# Side-chain swaps in a minibinder against a Simkania kinase

How can a helical binder grip a surface of beta strands where oily and charged side chains lie side by side? It needs to cover the nonpolar groups without leaving polar ones cut off from both water and partners. Here a 66-residue minibinder faces that problem on phosphatidylinositol-4-phosphate 5-kinase from Simkania, of which the sequence below may be a single domain.

Target sequence: MQEYYDDGSLLSDCSYEDGKLHGLSRFFSLKGLCLSETRFLHGKREGEAKKWDLQGDLVSIERYKGGVLHGKQEYYYPNGTLKSELHYKRGKLHGSARLFWPDGTQKRACEFIEGKETCPVA

Starting binder: MKKELNKKNKKIFKEFLKLLEEAEKKGYSAEKLKEAKILFKSQLRHFKDQSFTEAEAKDFLKLFSQ

The predicted pose of the binder on its target:
Amino acid sequence: MQEYYDDGSLLSDCSYEDGKLHGLSRFFSLKGLCLSETRFLHGKREGEAKKWDLQGDLVSIERYKGGVLHGKQEYYYPNGTLKSELHYKRGKLHGSARLFWPDGTQKRACEFIEGKETCPVA
Amino acid sequence: MKKELNKKNKKIFKEFLKLLEEAEKKGYSAEKLKEAKILFKSQLRHFKDQSFTEAEAKDFLKLFSQ
């Protein structure tokens, strides 16, 4: 199912099955850049969701299961290097979280269990 | 599909409009804010069964921050 801006350019392209979002949903800038791409399974976010800024640079890759964040979440600097990498389980931070400088060197690392930061020393 | 927003999504859209006003004061271009408004409203129409949070609305607007 497609929507269009007043000038006739594509605004959105959203796939449906049985009246619910299913498959890819994409949204576009006036200049034709894809700004977001979200995968749905029977009306809930499932799998990868990507976002770009108006310069066409990748901003994020988020991963969903059953409509909530699950697995690795990746966020990027405008220069294309990884800014942060987070892990979620059932919608809560769970696992490693790493932050990086724009040159790609690691800035900070920590661990989470059920949304709470843990002490790195044992 | 050009259906009206449901009551829940009308509320989130009103919150988004407040974010647009704040962004205008911070120097976002009026053209980019108009585009963001059109796109966010379209997402709310399509995502009827999916809840949007205020945090997600802020993240969406951030895509237009340059």
């Amino acid at each position: 199912m497609q929507e269009y801006y007043d000038d006739g350019s594509l605004l959105s392209d959203c796939s449906y099955e049985d009246g619910k979002l299913h498959g890819l949903s994409r949204f576009f800038s006036l200049k034709g850049l894809c700004l977001s791409e979200t995968r749905f399974l029977h009306g809930k976010r499932e799998g990868e969701a990507k976002k770009w800024d108006l310069q066409g640079d990748l901003v994020s890759i988020e991963r969903y299961k059953g409509g909530v964040l699950h697995g690795k979440q990746e966020y990027y600097y405008p220069n294309g290097t990884l800014k942060s990498e987070l892990h979620y389980k059932r919608g809560k931070l769970h696992g490693s979280a790493r932050l990086f400088w724009p040159d790609g060197t690691q800035k900070r690392a920590c661990e989470f269990i059920e949304g709470k930061e843990t002490c790195p020393v044992a | 599909m050009k259906k009206e927003l449901n009551k829940k999504n009308k509320k989130i859209f009103k919150e988004f409009l407040k974010l647009l006003e704040e962004a205008e004061k911070k120097g976002y271009s009026a053209e980019k804010l108009k585009e963001a408004k059109i796109l966010f409203k379209s997402q709310l129409r399509h995502f009827k069964d999916q809840s949007f949070t205020e945090a997600e609305a802020k993240d969406f607007l951030k895509l237009f921050s340059q």

All structures and effects on binding are computed predictions, not measurements. Each variant makes one swap in the running best, and only swaps that improve on it are carried forward.

## E35D

Problem: Does E35D improve recognition of the target?

Solution: No, predicted recognition worsens. Binder Glu35, in the second helix, lies against target Ser29 and Leu30 and hydrogen-bonds to the Leu30 backbone. Aspartate keeps only the packing with Leu30. It has the same charge but is one carbon shorter, so it probably cannot reach far enough to make the bond.

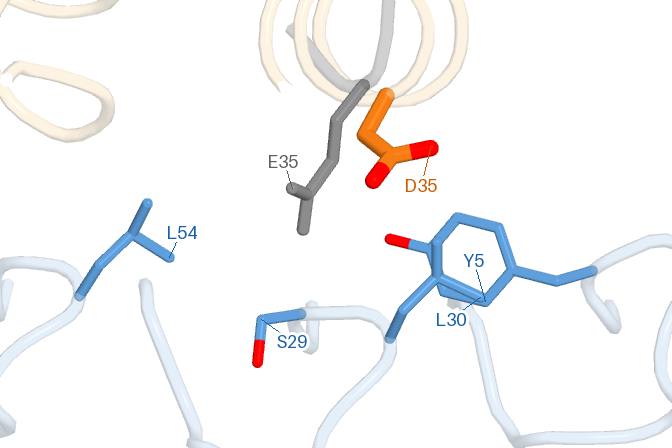
E35D, with the old side chain in gray, the new one in orange, and target Tyr5, Ser29, Leu30 and Leu54 in blue. The close-ups each come from a single predicted structure, whose polar contacts are dashed; the description keeps to bonds found in a majority of the models.

## L39W

Problem: Is the L39W variant an improvement over the running best?

Solution: No, it is a predicted step backward. Binder Leu39, in the second helix, touches target Tyr5, Leu11 and Phe27. Tryptophan keeps Phe27 but trades the others for target Leu35 and Ser36. Its double ring may be too bulky for the helix to settle well here.

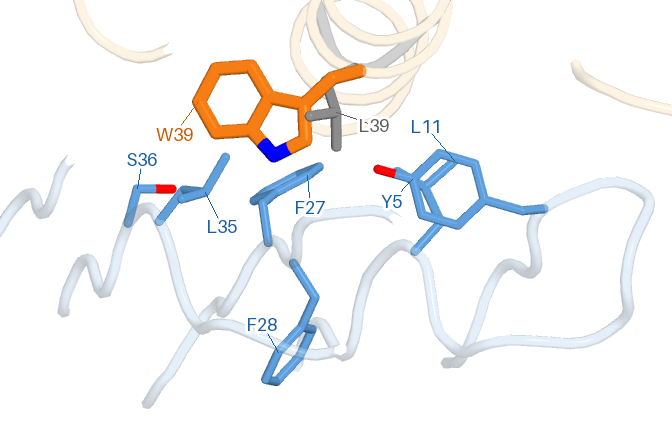
L39W among target Tyr5, Leu11, Phe27, Leu35 and Ser36.

## Q43I

Problem: True or false: the Q43I variant binds less tightly than the running best.

Solution: False; it is predicted to bind more tightly, and Q43I is carried forward. Both side chains reach from the second helix to target Phe27, but a hydrocarbon probably suits that ring better than a polar amide does. Elsewhere, binder Leu39, Phe47 and Gln50 gain contacts with target Phe28, Thr38 and Phe40, respectively.

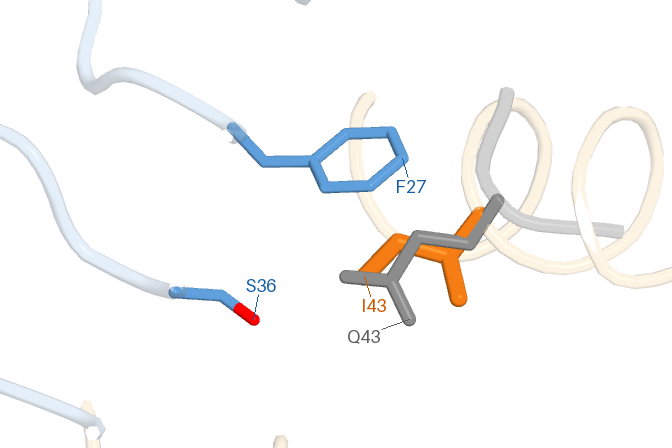
Q43I beside target Phe27 and Ser36.

## E56Y

Problem: What happens to binding if E56Y is introduced?

Solution: Predicted binding decreases. Binder Glu56, in the third helix, forms a salt bridge with target Arg45. Neutral tyrosine loses it and leans against target Lys51 instead, which apparently does not repay the loss of the charge pair.

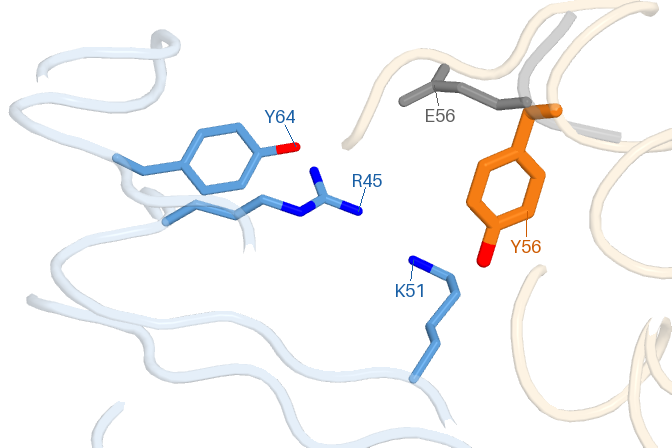
E56Y with target Arg45, Lys51 and Tyr64.

## L63N

Problem: Is the L63N variant worth synthesizing for tighter binding?

Solution: No, it is expected to bind worse. Binder Leu63, in the third helix, rests against target Lys51 and Val59, and its backbone hydrogen-bonds to that of target Leu54. Asparagine merely grazes Leu54. A short, polar side chain is probably a poor match for valine and the carbon stem of lysine.

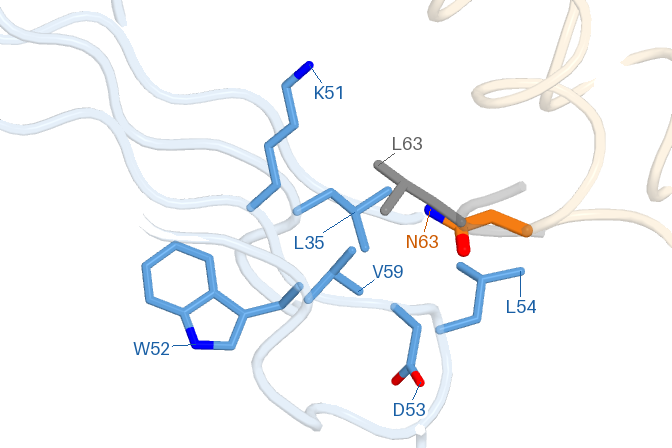
L63N near target Lys51, Asp53, Leu54 and Val59.

## L39V

Problem: Does L39V confer better recognition of the target?

Solution: Yes, predicted recognition improves, and L39V joins Q43I in the running best. Binder Leu39 touches target Tyr5, Leu11, Phe27 and Phe28, whereas valine touches Leu11 and Leu35. Its neighbors gain: binder Ile38 reaches target Leu11, and binder Ser42 reaches both Leu11 and Phe27. Together with the tryptophan result, this suggests that a compact side chain lets the surrounding helix seat better.

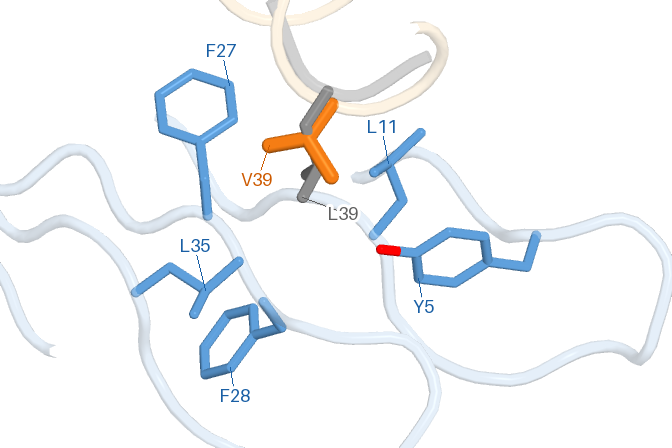
L39V among target Tyr5, Leu11, Phe27, Phe28 and Leu35.

## I43M

Problem: Does the I43M variant improve on the running best?

Solution: No, it is predicted to be on par, so binder Ile43 stays. Methionine meets target Phe27 as isoleucine does. The ring seems to accept a flexible nonpolar partner as readily as a branched one.

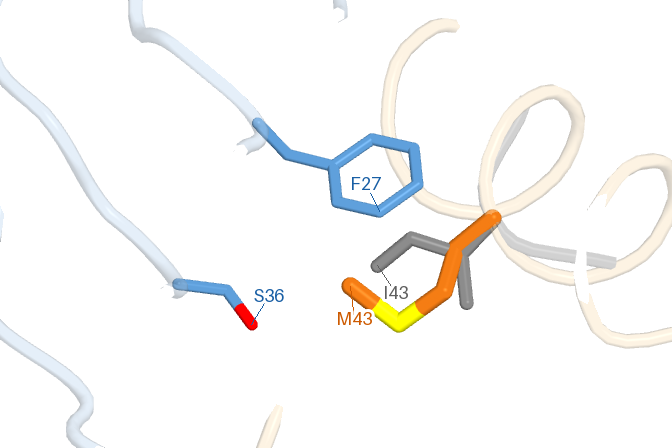
I43M beside target Phe27 and Ser36.

## S42A

Problem: True or false: the S42A variant binds less tightly than the running best.

Solution: False; modelled binding is roughly equal, and serine stays. Binder Ser42, in the second helix, touches target Leu11 and Phe27 and hydrogen-bonds to target Glu3. Alanine keeps the packing without the bond. That bond may bring little net benefit, since water can satisfy the same groups.

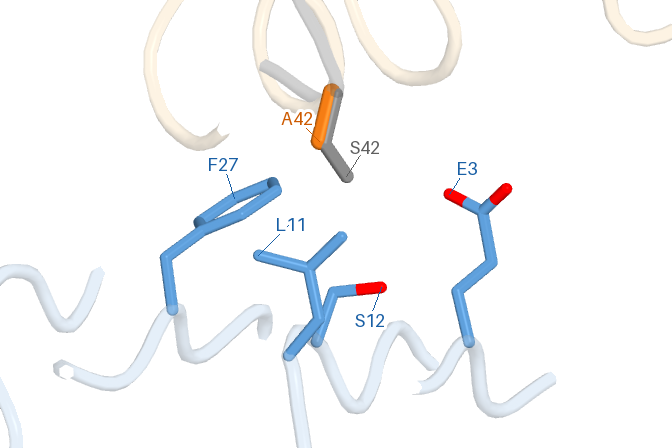
S42A with target Glu3, Leu11, Ser12 and Phe27.

## I43L

Problem: What does introducing I43L do to binding?

Solution: Predicted binding stays put, and binder Ile43 remains. Leucine preserves the contact with target Phe27. With isoleucine, methionine and leucine performing alike, the advantage over glutamine probably comes from nonpolar character more than exact shape.

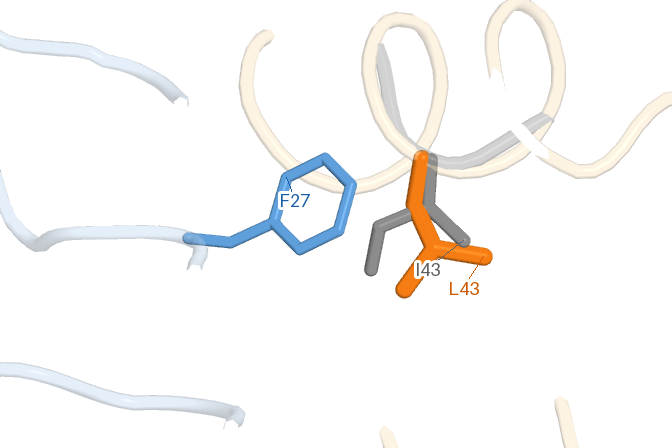
I43L beside target Phe27.

## K3L

Problem: Is the K3L variant worth making if the goal is tighter binding?

Solution: Yes, the prediction says it is likely worth it, and K3L is carried forward. Binder Lys3, in the N-terminal loop, has no lasting contact with the target. Leucine settles against target Met1 and Glu3, while binder Met1 gains target Tyr16 and binder Gln50 gains target Arg45. A nonpolar side chain may anchor this end of the chain by covering methionine and the carbon portion of glutamate.

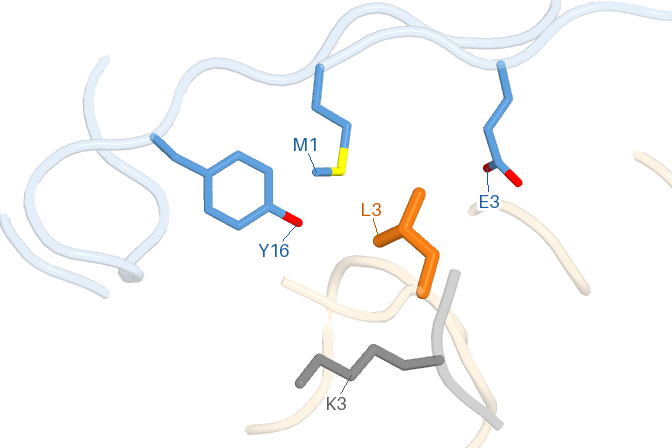
K3L with target Met1, Glu3 and Tyr16.

## Q66G

Problem: Does Q66G improve recognition of the target?

Solution: No; predicted recognition is essentially unaffected, and glutamine stays. The binder's last residue makes a backbone hydrogen bond to target Gln55 in both designs. That bond needs no binder side chain, which likely explains the tolerance for glycine.

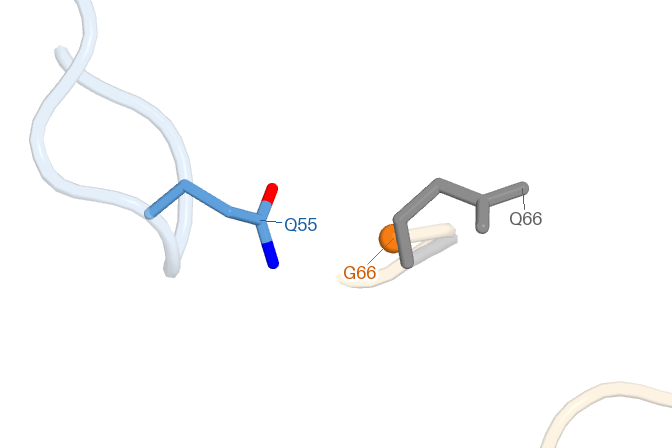
Q66G beside target Gln55.

## F47V

Problem: Is the F47V variant an improvement over the running best?

Solution: No, computed binding is on par, so phenylalanine stays. Binder Phe47, in the loop after the second helix, contacts target Leu21, Ser25, Phe27 and Phe40. Valine keeps only Leu21 and Phe40, and binder Ser42 and Gln50 lose hydrogen bonds. New contacts may compensate: binder His46 reaches target Leu21, and binder Asp49 forms a salt bridge with target Lys20.

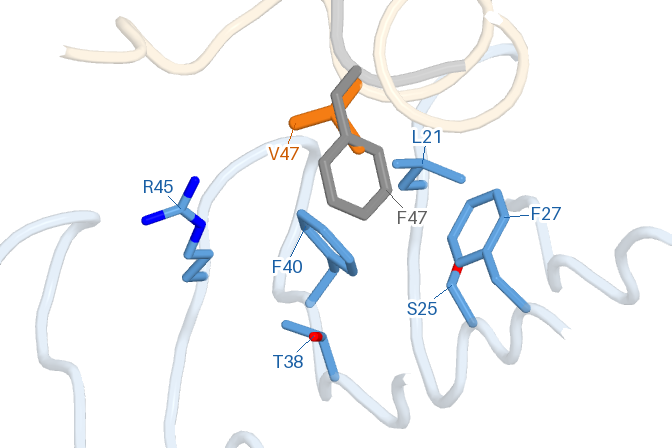
F47V among target Leu21, Ser25, Phe27 and Phe40.

## S42P

Problem: True or false: the S42P variant binds less tightly than the running best.

Solution: True, it is predicted to bind far less tightly. In the running best, binder Ser42 hydrogen-bonds to target Glu3 and Ser12 and touches Leu11 and Phe27. The proline variant cannot be placed reliably on the target, so its contacts are unknown. Since alanine is tolerated, the missing hydroxyl is an unlikely cause. More probably proline, which lacks a backbone NH, distorts the second helix.

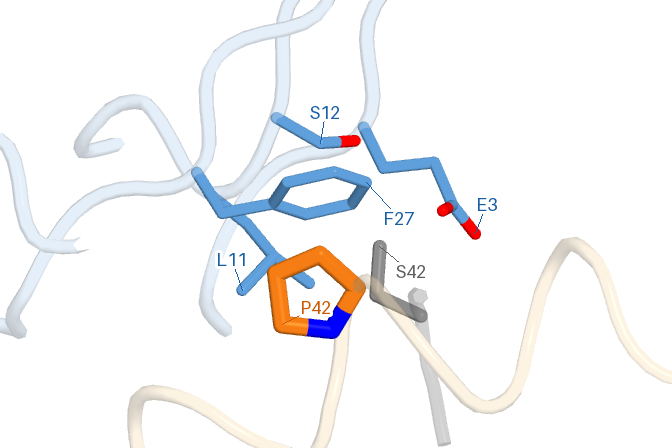
S42P, with the variant overlaid on the earlier design's pose, near target Glu3, Leu11, Ser12 and Phe27.

## F47W

Problem: What happens to binding with F47W?

Solution: Predicted binding holds steady, and binder Phe47 is retained. Tryptophan keeps the contacts with target Leu21, Ser25, Phe27 and Phe40 and adds Thr38, while binder Gln50 loses its packing against target Arg45. Taken with the valine result, this suggests that the loop accommodates nonpolar side chains of quite different sizes.

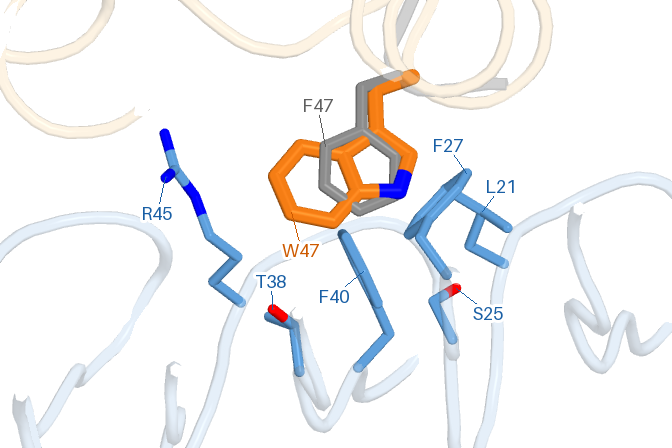
F47W among target Leu21, Ser25, Phe27, Thr38 and Phe40.

## I38V

Problem: Is the I38V variant worth synthesizing for tighter binding?

Solution: Probably not; modelled binding looks unchanged, so isoleucine stays. Binder Ile38, in the second helix, touches target Tyr5 and Leu11, and valine reaches both as well. The extra carbon appears dispensable.

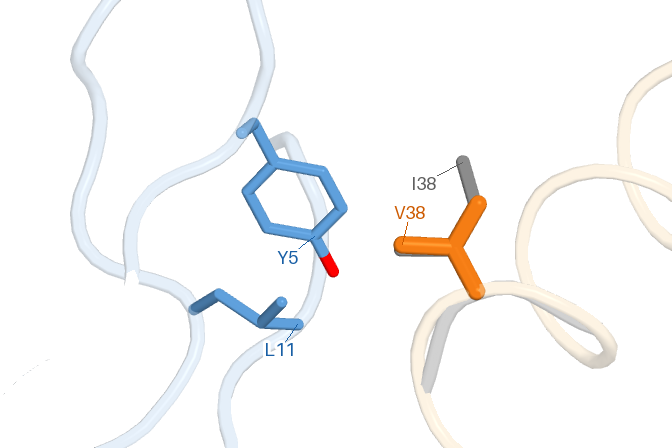
I38V beside target Tyr5 and Leu11.

## L3R

Problem: Does L3R confer improved recognition of the target?

Solution: No, predicted recognition worsens, and binder Leu3 is kept. Arginine gives up leucine's contacts with target Met1 and Glu3 and finds no stable partner. Binder Met1 also leaves target Tyr16, and binder Gln50 loses its packing against target Arg45. Neither lysine nor arginine pairs steadily with target Glu3, which suggests that nonpolar contact matters more here than opposite charge.

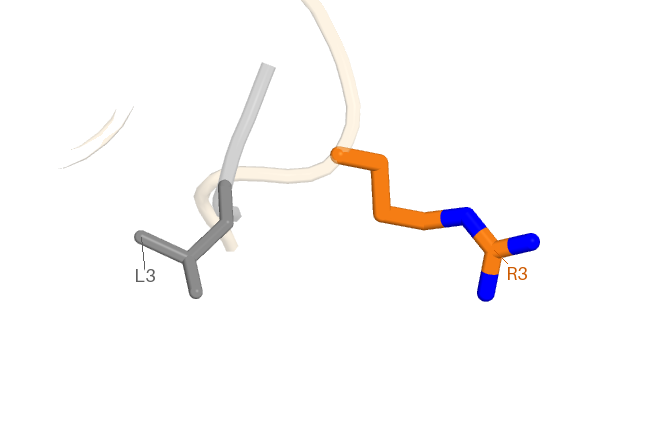
L3R, with the old binder overlaid on the new pose.

## Q43I+L39V+K3L

The overall best design carries Q43I+L39V+K3L. It is predicted to bind far better than the starting binder, and its interface is modelled with confidence.

Final binder: MKLELNKKNKKIFKEFLKLLEEAEKKGYSAEKLKEAKIVFKSILRHFKDQSFTEAEAKDFLKLFSQ

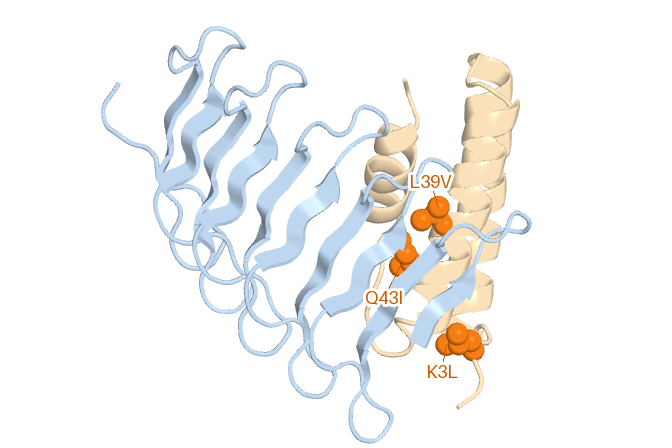
The final complex, with the target in pale blue, the binder in pale orange, and the side chains changed by Q43I+L39V+K3L as orange spheres.

## What this target wants from a binder

The predictions favor an intact second helix laid across target Tyr5, Leu11 and Phe27. Binder position 39 does best with compact valine, and position 43 with a nonpolar side chain, whether isoleucine, leucine or methionine. Position 42 accepts serine or alanine, and position 38 isoleucine or valine. Beyond the helix, leucine is favored at binder position 3, against target Met1, and at position 63, against target Lys51 and Val59. Binder position 47 takes valine, phenylalanine or tryptophan, and position 66 appears to need only its backbone.

Among polar residues, the predictions favor binder Glu35, long enough to reach the backbone of target Leu30. They also prefer glutamate to tyrosine at binder position 56, although its early salt bridge is not among the final contacts. Binder Arg45 pairs with target Glu3, and binder His46 hydrogen-bonds to target Glu3, Ser12 and Tyr16, but no swap tests their importance.

Above all, the predictions argue against proline at binder position 42. They also disfavor a bulky ring at 39, a shortened acid at 35, a small polar side chain at 63 and a positive charge at 3.